The target is the adenylate kinase isoenzyme 6 homolog from Wallemia: MSKRNLPNILITGTPGTGKTTLSQSILESLNRASDQQNQFKHISIGDLVKQKDLHNGYNNEWQCYDVDDDKILDELESTIESGGNILDWHCSEIFPENWLDLVIVLRCDHQVLYQRLEDRGYKSEKIQENNDAEIFGECLHEALEAFPNPGQVVELQSEEIENLESNLERFTLWLDNWKSNNS

The starting binder is a nanobody, numbered sequentially along its chain: QVQLQESGGGLVQPGGSLRLSCSASGSLSSFNIVGWYRQALGKQRELVANIYNDDITKYIDSVKGRFTISRDNAKNMVYLQMNSLKPEDTAVYFCNAASFDRRYHRIIENYWGQGTQVTVSS

Computed backbone of the complex, before any changes:
């Protein structure tokens, strides 16, 4: 496919694992005001769905919106071609394999996750559903199934501030290697 | 509705081996997540290993390289081969089968067995 000057990264994981925090931290670490050629941007798919109504209404049985994957992909198609995108979403399988150079799956101990979701004000039923999904490792399995190339999926812990610092360091090393191999 | 029954637990010396079995009363192939969990006295239930319908496996770090999960869909059986057992592996072990709906990010079926005791004692 076409060669990108900057990679596309998906940060995925169960709600509450810190996807947005890592995405924003990477963005702050890498972007320089004077260098548009190396500029990254963060795309929260959850925000995009709401802002652009990328759904087919509300599902009363499951008490959630029916997110429309095709609308999401259509909205992102031209943006993906330019590279330098940090996508943040809990569902990884919707993205074509060749759109993403790296898929980061954030993991969180289920007791820590429970507390984070409670602090967000989630109802206990919704907390339990997300906590069970994390216990079962569903986001990780989804990513491994959708992105089988060795090294494309990376599992990172996201429980403590030291994890964030380590995760930023690991990402920086990955990016340096990617640029070296794709320049 | 599916019923799960574990077997193969027991008392074993440190460094020994056990093979746990879980029989299902229905088709295991209809579940995309099958696994083993354990609960030590006074502790919360924790994951040990999962096997998914595409045969990807995941293990917690403390059992990696020592435990192997496998499944036989034709016999509706799930197994956990436990080698190099340690006293900290002492727990009740539970078989689990679950289905996940990715469209709604929800668990739609979730079944547990009654458990089988594993005791590792010197």

All structures and outcomes here are computed predictions, and none has been checked by experiment.

## Y52F, N53L, F100V and R102S

Predicted affinity after Y52F, N53L, F100V and R102S stands far below that of the starting design, our first reference. In that reference, CDR2 residue Tyr52 hydrogen-bonds to the backbone of target Phe136, while Asn53 only grazes target His141. In CDR3, Phe100 rests against target Ala133 and Glu138, and Arg102 pairs with a cluster of target glutamates. The mutant cannot be placed reliably, and the loss cannot be traced to any one mutation.

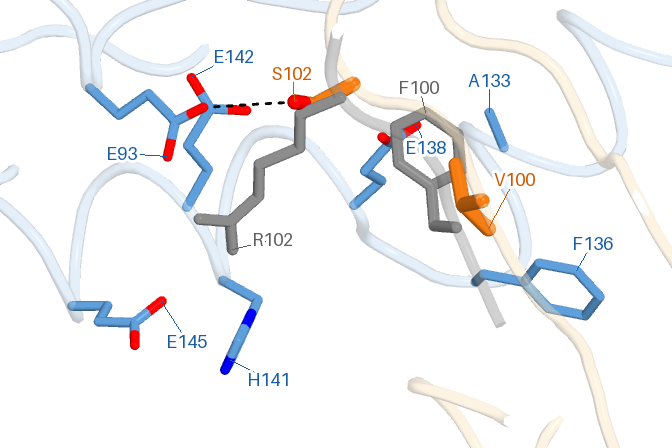
R102S and F100V near target Glu93, Ala133, Glu138 and Glu142, with old side chains gray, new ones orange and target residues blue. These views use one predicted model apiece and draw its polar contacts as dashes; some don't hold up in repeat predictions, and the text doesn't count them.

## F100Y and Y104N

The modelled interaction of the F100Y and Y104N mutant loses strength against the reference. Binder Tyr104 ordinarily lies against target Trp62 and Cys64 and hydrogen-bonds to target Asn59 and Asp66. Asparagine may be too small to cover that patch, but the mutant has no dependable structure, and the new hydroxyl at position 100 could also matter.

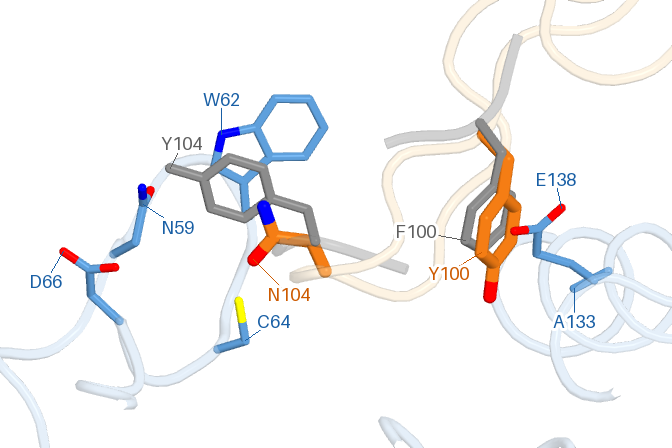
Y104N and F100Y with target Asn59, Trp62, Asp66, Ala133 and Glu138.

## K58I

As a result of K58I, a great deal of predicted affinity is gained. Binder Lys58 touches target Leu140 and forms a salt bridge with target Glu155. Isoleucine gives up the bridge but packs against target Leu140, His141 and Leu144, and nearby binder Ile56 now reaches target Glu145. A branched hydrocarbon probably suits this leucine patch better than a flexible, charged side chain. This mutant becomes the reference.

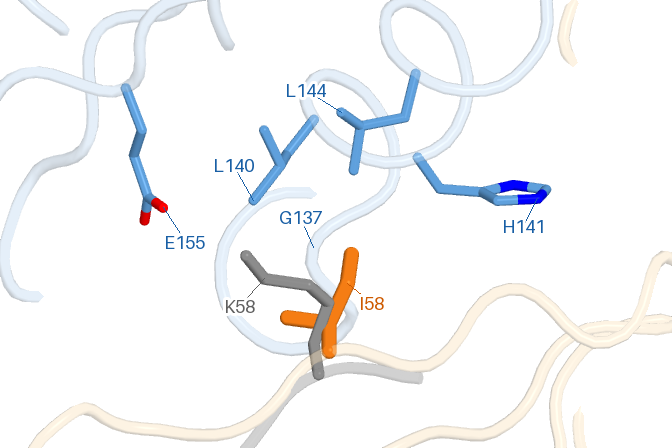
K58I with target Leu140, His141, Leu144 and Glu155.

## R102W

Computed binding strength for the R102W mutant seems about level with the reference. Binder Arg102 forms salt bridges with target Glu93, Glu138, Glu142 and Glu145, whereas tryptophan simply leans on Glu138. The bridges may be worth less than they look, since charges must shed water to pair, and new contacts elsewhere may compensate. The reference keeps arginine.

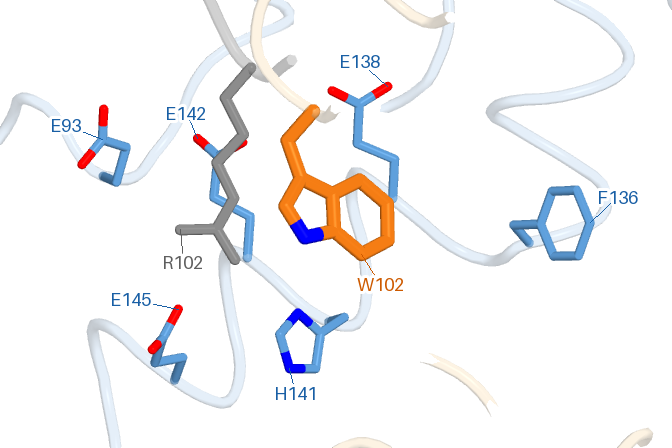
R102W with target Glu93, Glu138, Glu142 and Glu145.

## Y52Q and I56H

Y52Q and I56H together are expected to lower affinity sharply. Binder Gln52 hydrogen-bonds to target His141 instead of the Phe136 backbone. Binder His56 keeps only target Leu144, where isoleucine also covers His141 and Glu145. Binder Asp54 and Arg102 lose their hydrogen bonds to His141 too. Poorer nonpolar packing around that histidine is a plausible cause, though the two mutations cannot be separated.

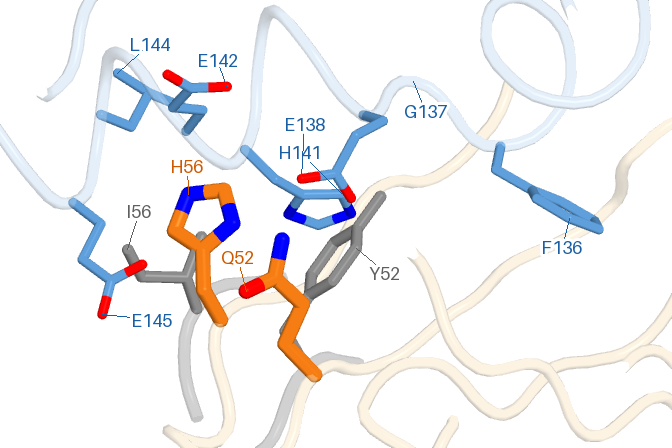
Y52Q and I56H with target Phe136, His141, Leu144 and Glu145.

## D54R and R102N

Predicted affinity after D54R and R102N stands roughly level with that of the reference. Binder Asp54 hydrogen-bonds to target His141 but sits near the like charge of target Glu145, while arginine there finds no stable partner. Binder Asn102 trades the salt bridges for a hydrogen bond to target Glu93, and binder Asn50 picks up His141. Neither original charge looks essential, but neither mutation is kept.

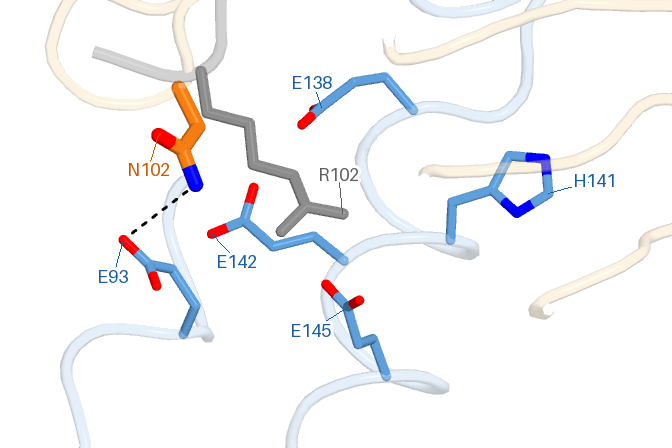
R102N with target Glu93, His141 and Glu142.

## R102N and N110Q

With R102N and N110Q, the modelled interaction is weaker than the reference's. This time binder Asn102 hydrogen-bonds to target Glu138, and binder residue 110 only brushes target Phe136 before and after. Because R102N is tolerated alongside D54R, its companion mutation seems to matter, but the contacts do not show why.

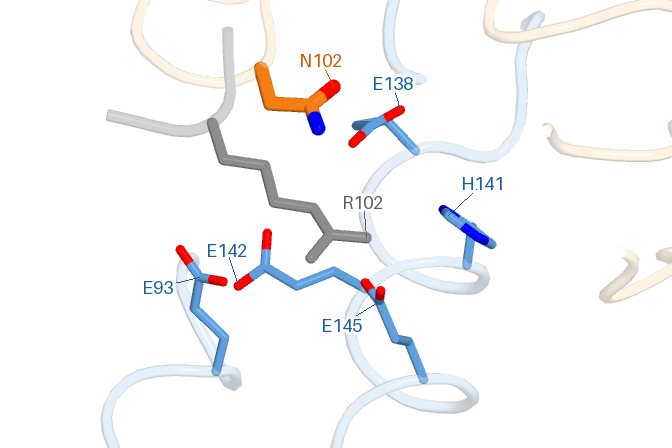
R102N with target Glu93, Glu138 and Glu145.

## Y52P, D54Y, N96Q and R106S

As a result of Y52P, D54Y, N96Q and R106S, much predicted affinity is lost. Binder positions 52, 54 and 96 lose their hold on the target's Phe136 and His141 region. Binder Ser106 still touches target Trp62, but exchanges contact with target Glu129 for a hydrogen bond to Lys126. The whole nanobody shifts, perhaps partly because proline restricts the CDR2 backbone.

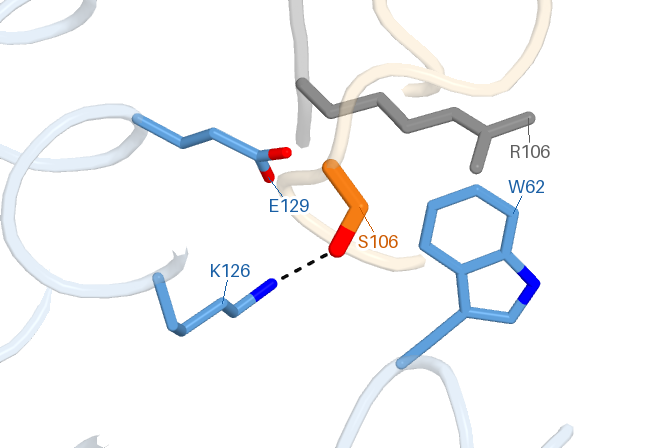
R106S with target Trp62, Lys126 and Glu129.

## Y104N and R106Y

Computed binding strength for the Y104N and R106Y mutant seems lower than for the reference. Binder position 104 loses its hydrogen bond to target Asp66, and position 106 its packing against target Trp62. Both new side chains merely skim target Glu129. Asn104 again accompanies a loss, although never as the only change.

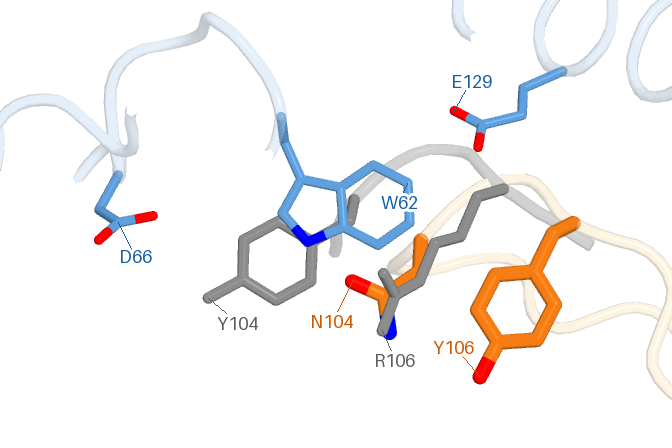
Y104N and R106Y with target Trp62, Asp66 and Glu129.

## D54A, F100N, R102G and N110D

D54A, F100N, R102G and N110D are expected to lower affinity greatly. They remove binder side chains that meet target His141, Ala133 and the glutamate cluster, and introduce a charge near target Phe136. Glycine may also loosen CDR3. No trustworthy placement emerges for the mutant, so these explanations remain guesses.

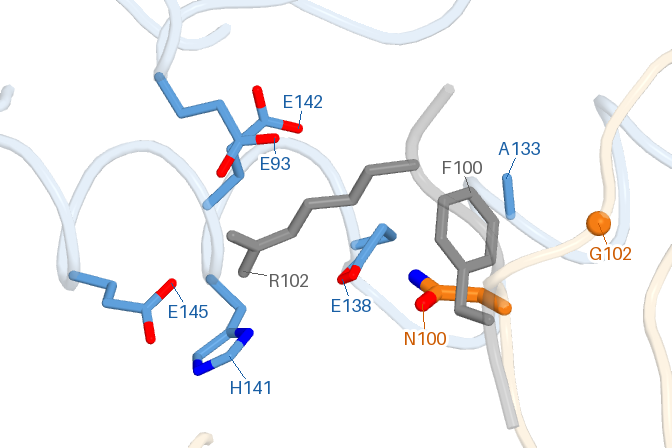
R102G and F100N laid onto the reference's pose, with target Glu93, Ala133, Glu138 and Glu142.

## D101N and Y104L

Predicted affinity after D101N and Y104L stands above that of the reference. Binder Leu104 packs against target Trp62, replacing tyrosine's hydrogen bond to target Asp66. Binder residue 101 has no lasting contact in either form. The gain could come from hydrophobic packing, from removing a negative charge near an acidic surface, or from both. The two mutations join K58I in the reference.

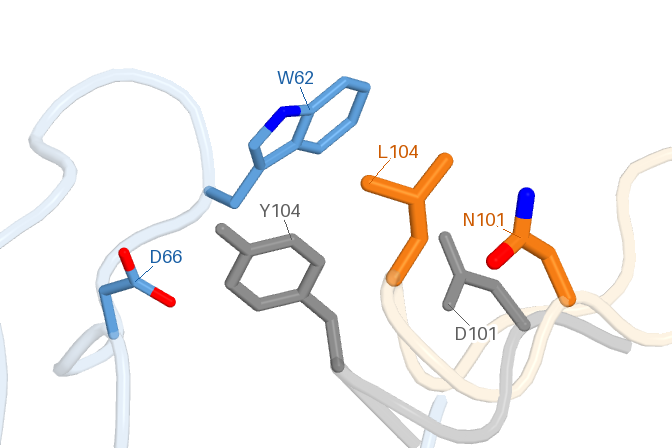
Y104L and D101N with target Trp62 and Asp66.

## Y52F

The modelled interaction of the Y52F mutant keeps about the strength of the reference. Removing the hydroxyl costs the hydrogen bond to the backbone of target Phe136, but the ring still lies against target His141. This single mutation suggests that the hydroxyl adds little. The reference stays as it is.

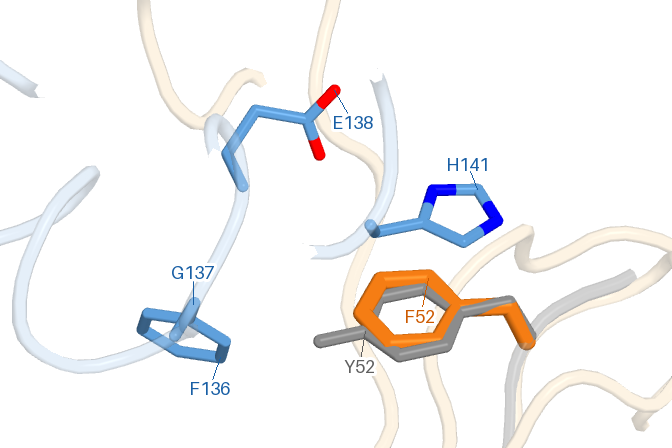
Y52F with target Phe136 and His141.

## I33V, Y52W, L104Y and I107V

With I33V, Y52W, L104Y and I107V, predicted affinity is gained. Binder Trp52 lacks tyrosine's backbone hydrogen bond but spreads across target Glu138 and His141. The restored binder Tyr104 hydrogen-bonds to target Asn59 and Asp66 and lies against Trp62 and Cys64. Both valines give up contact with target Phe136. Broader aromatic packing may outweigh that loss, though no mutation can be credited alone. All four enter the reference.

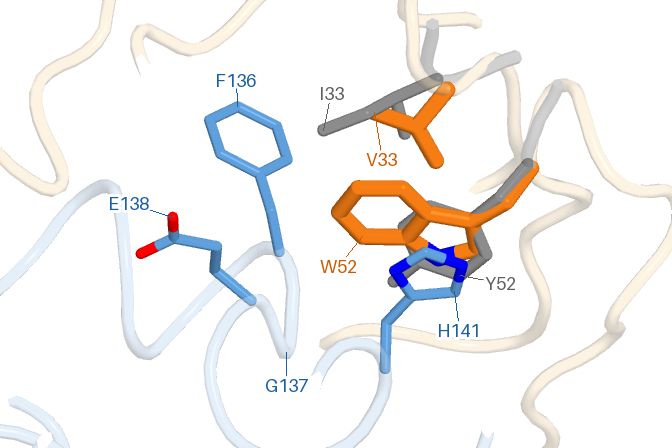
Y52W and I33V with target Phe136, Glu138 and His141.

## I58V and Y104V

Computed binding strength for the I58V and Y104V mutant is far lower than for the reference. Binder Val58 holds target Leu140 but no longer reaches His141. Binder Val104 keeps only target Trp62, and binder Arg103 loses a salt bridge to target Asp66. Valine is probably too short at one or both sites.

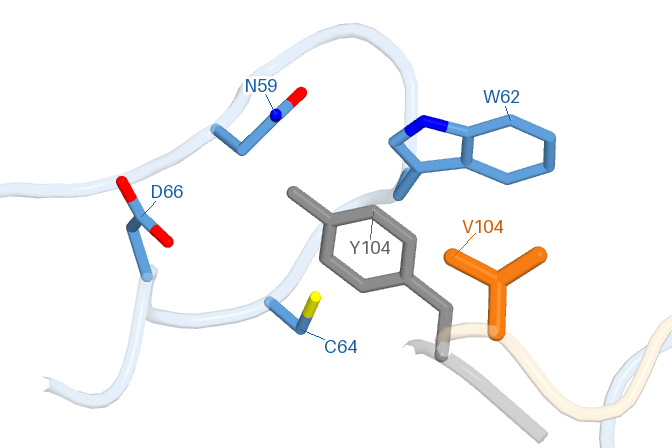
Y104V with target Asn59, Trp62, Cys64 and Asp66.

## F100I and N101D

F100I and N101D are expected to leave affinity about intact. Binder Ile100 keeps target Phe136 but drops Glu138, and binder Asp101 retains only a trace of asparagine's contact with target Trp62. Binder Arg102 regains its salt bridge to target Glu93. Tolerance of aspartate here cautions against crediting the earlier gain to D101N alone. Neither mutation is adopted.

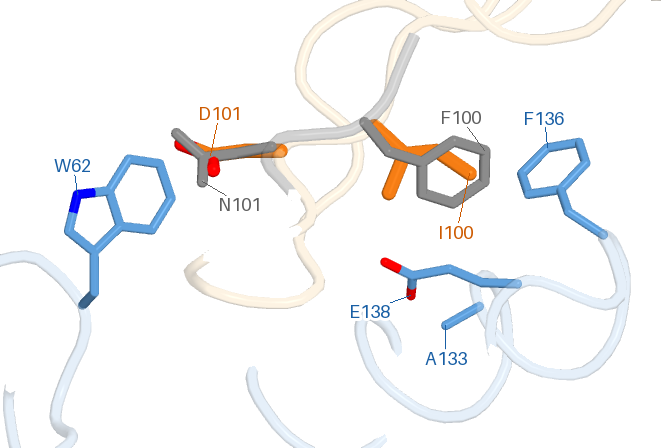
F100I and N101D with target Trp62, Phe136 and Glu138.

## N50W

Predicted affinity after N50W falls far below that of the reference. Binder Asn50 hydrogen-bonds to the backbone of target Phe136. Tryptophan instead presses against target Ile135, Phe136 and Gly137, and binder Gln44 loses touch with target His110. Despite touching more residues, the bulky ring probably crowds a site suited to a small polar group.

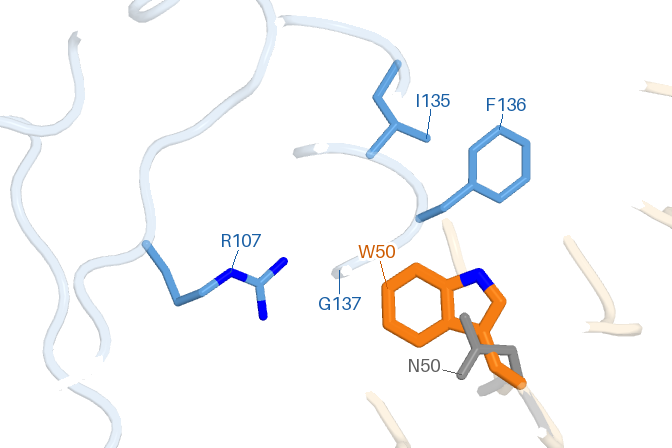
N50W with target Ile135, Phe136 and Gly137.

## H105Y

The H105Y mutant's modelled interaction roughly matches the reference's in strength. Binder His105 touches target His90 and hydrogen-bonds to target Glu138. Tyrosine bonds to target Thr14 instead and lies against a wider target surface, including Pro15, His90, Asn130, Ala133 and Cys139. The contacts do not explain why this brings no clear gain. Histidine stays.

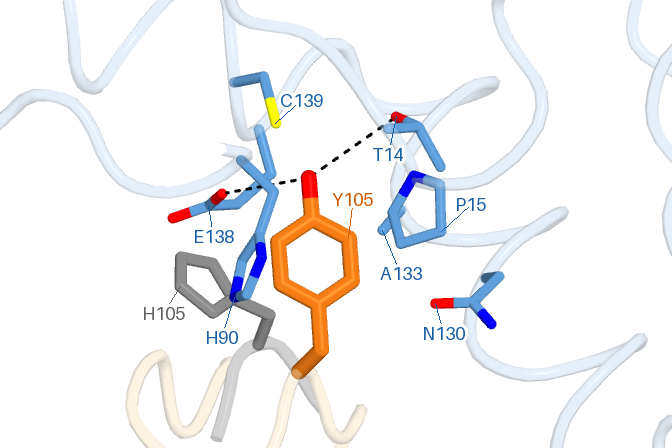
H105Y with target Thr14, Pro15, His90 and Glu138.

## A98M and N101R

As a result of A98M and N101R, predicted affinity drops steeply. Binder residues 98 and 101 still meet target Phe136 and Trp62, respectively. However, binder Asn96 loses Phe136, and binder Arg106 loses its hydrogen bond to the Trp62 backbone. Either longer side chain may be displacing its neighbours.

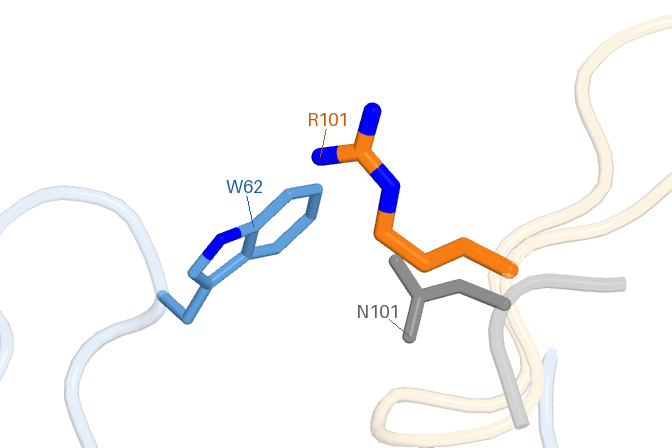
N101R with target Trp62.

## The best design and what the target wants

The best design carries I33V, Y52W, K58I, D101N and I107V, and is predicted to bind far more strongly than the start: QVQLQESGGGLVQPGGSLRLSCSASGSLSSFNVVGWYRQALGKQRELVANIWNDDITIYIDSVKGRFTISRDNAKNMVYLQMNSLKPEDTAVYFCNAASFNRRYHRVIENYWGQGTQVTVSS

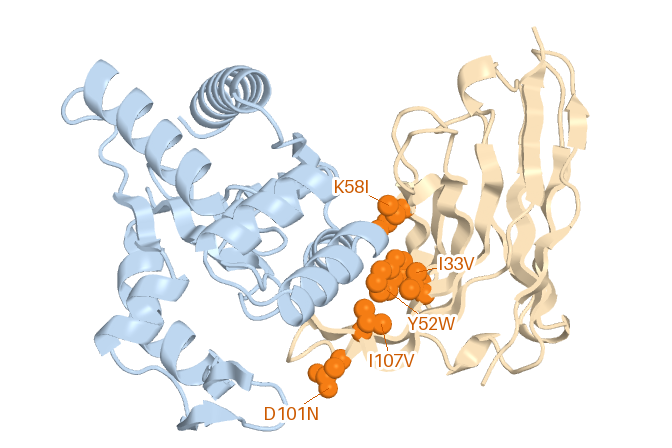
The final complex, with the target pale blue, the binder pale orange and side chains that differ from the start as orange spheres.

The predictions favor hydrophobic CDR2 side chains along the target helix bearing Leu140, His141 and Leu144. Isoleucine at binder position 58 has the clearest support, as the only gain isolated by a single mutation. They also favor keeping Ile56 and an aromatic ring at 52, where phenylalanine matches tyrosine and tryptophan is part of a gain.

Around target Phe136, the predictions favor compact binder residues, above all Asn50 with its backbone hydrogen bond, and less certainly Asn96 and Ala98. Near target Trp62 and Asp66, they favor tyrosine or leucine at binder position 104. Binder positions 102 and 105 are more forgiving than their many contacts suggest.

The clearest thing to avoid in the binder is tryptophan at 50. Glutamine or proline at 52, valine at 58, methionine at 98, and asparagine or valine at 104 also accompany predicted losses, although always alongside other mutations.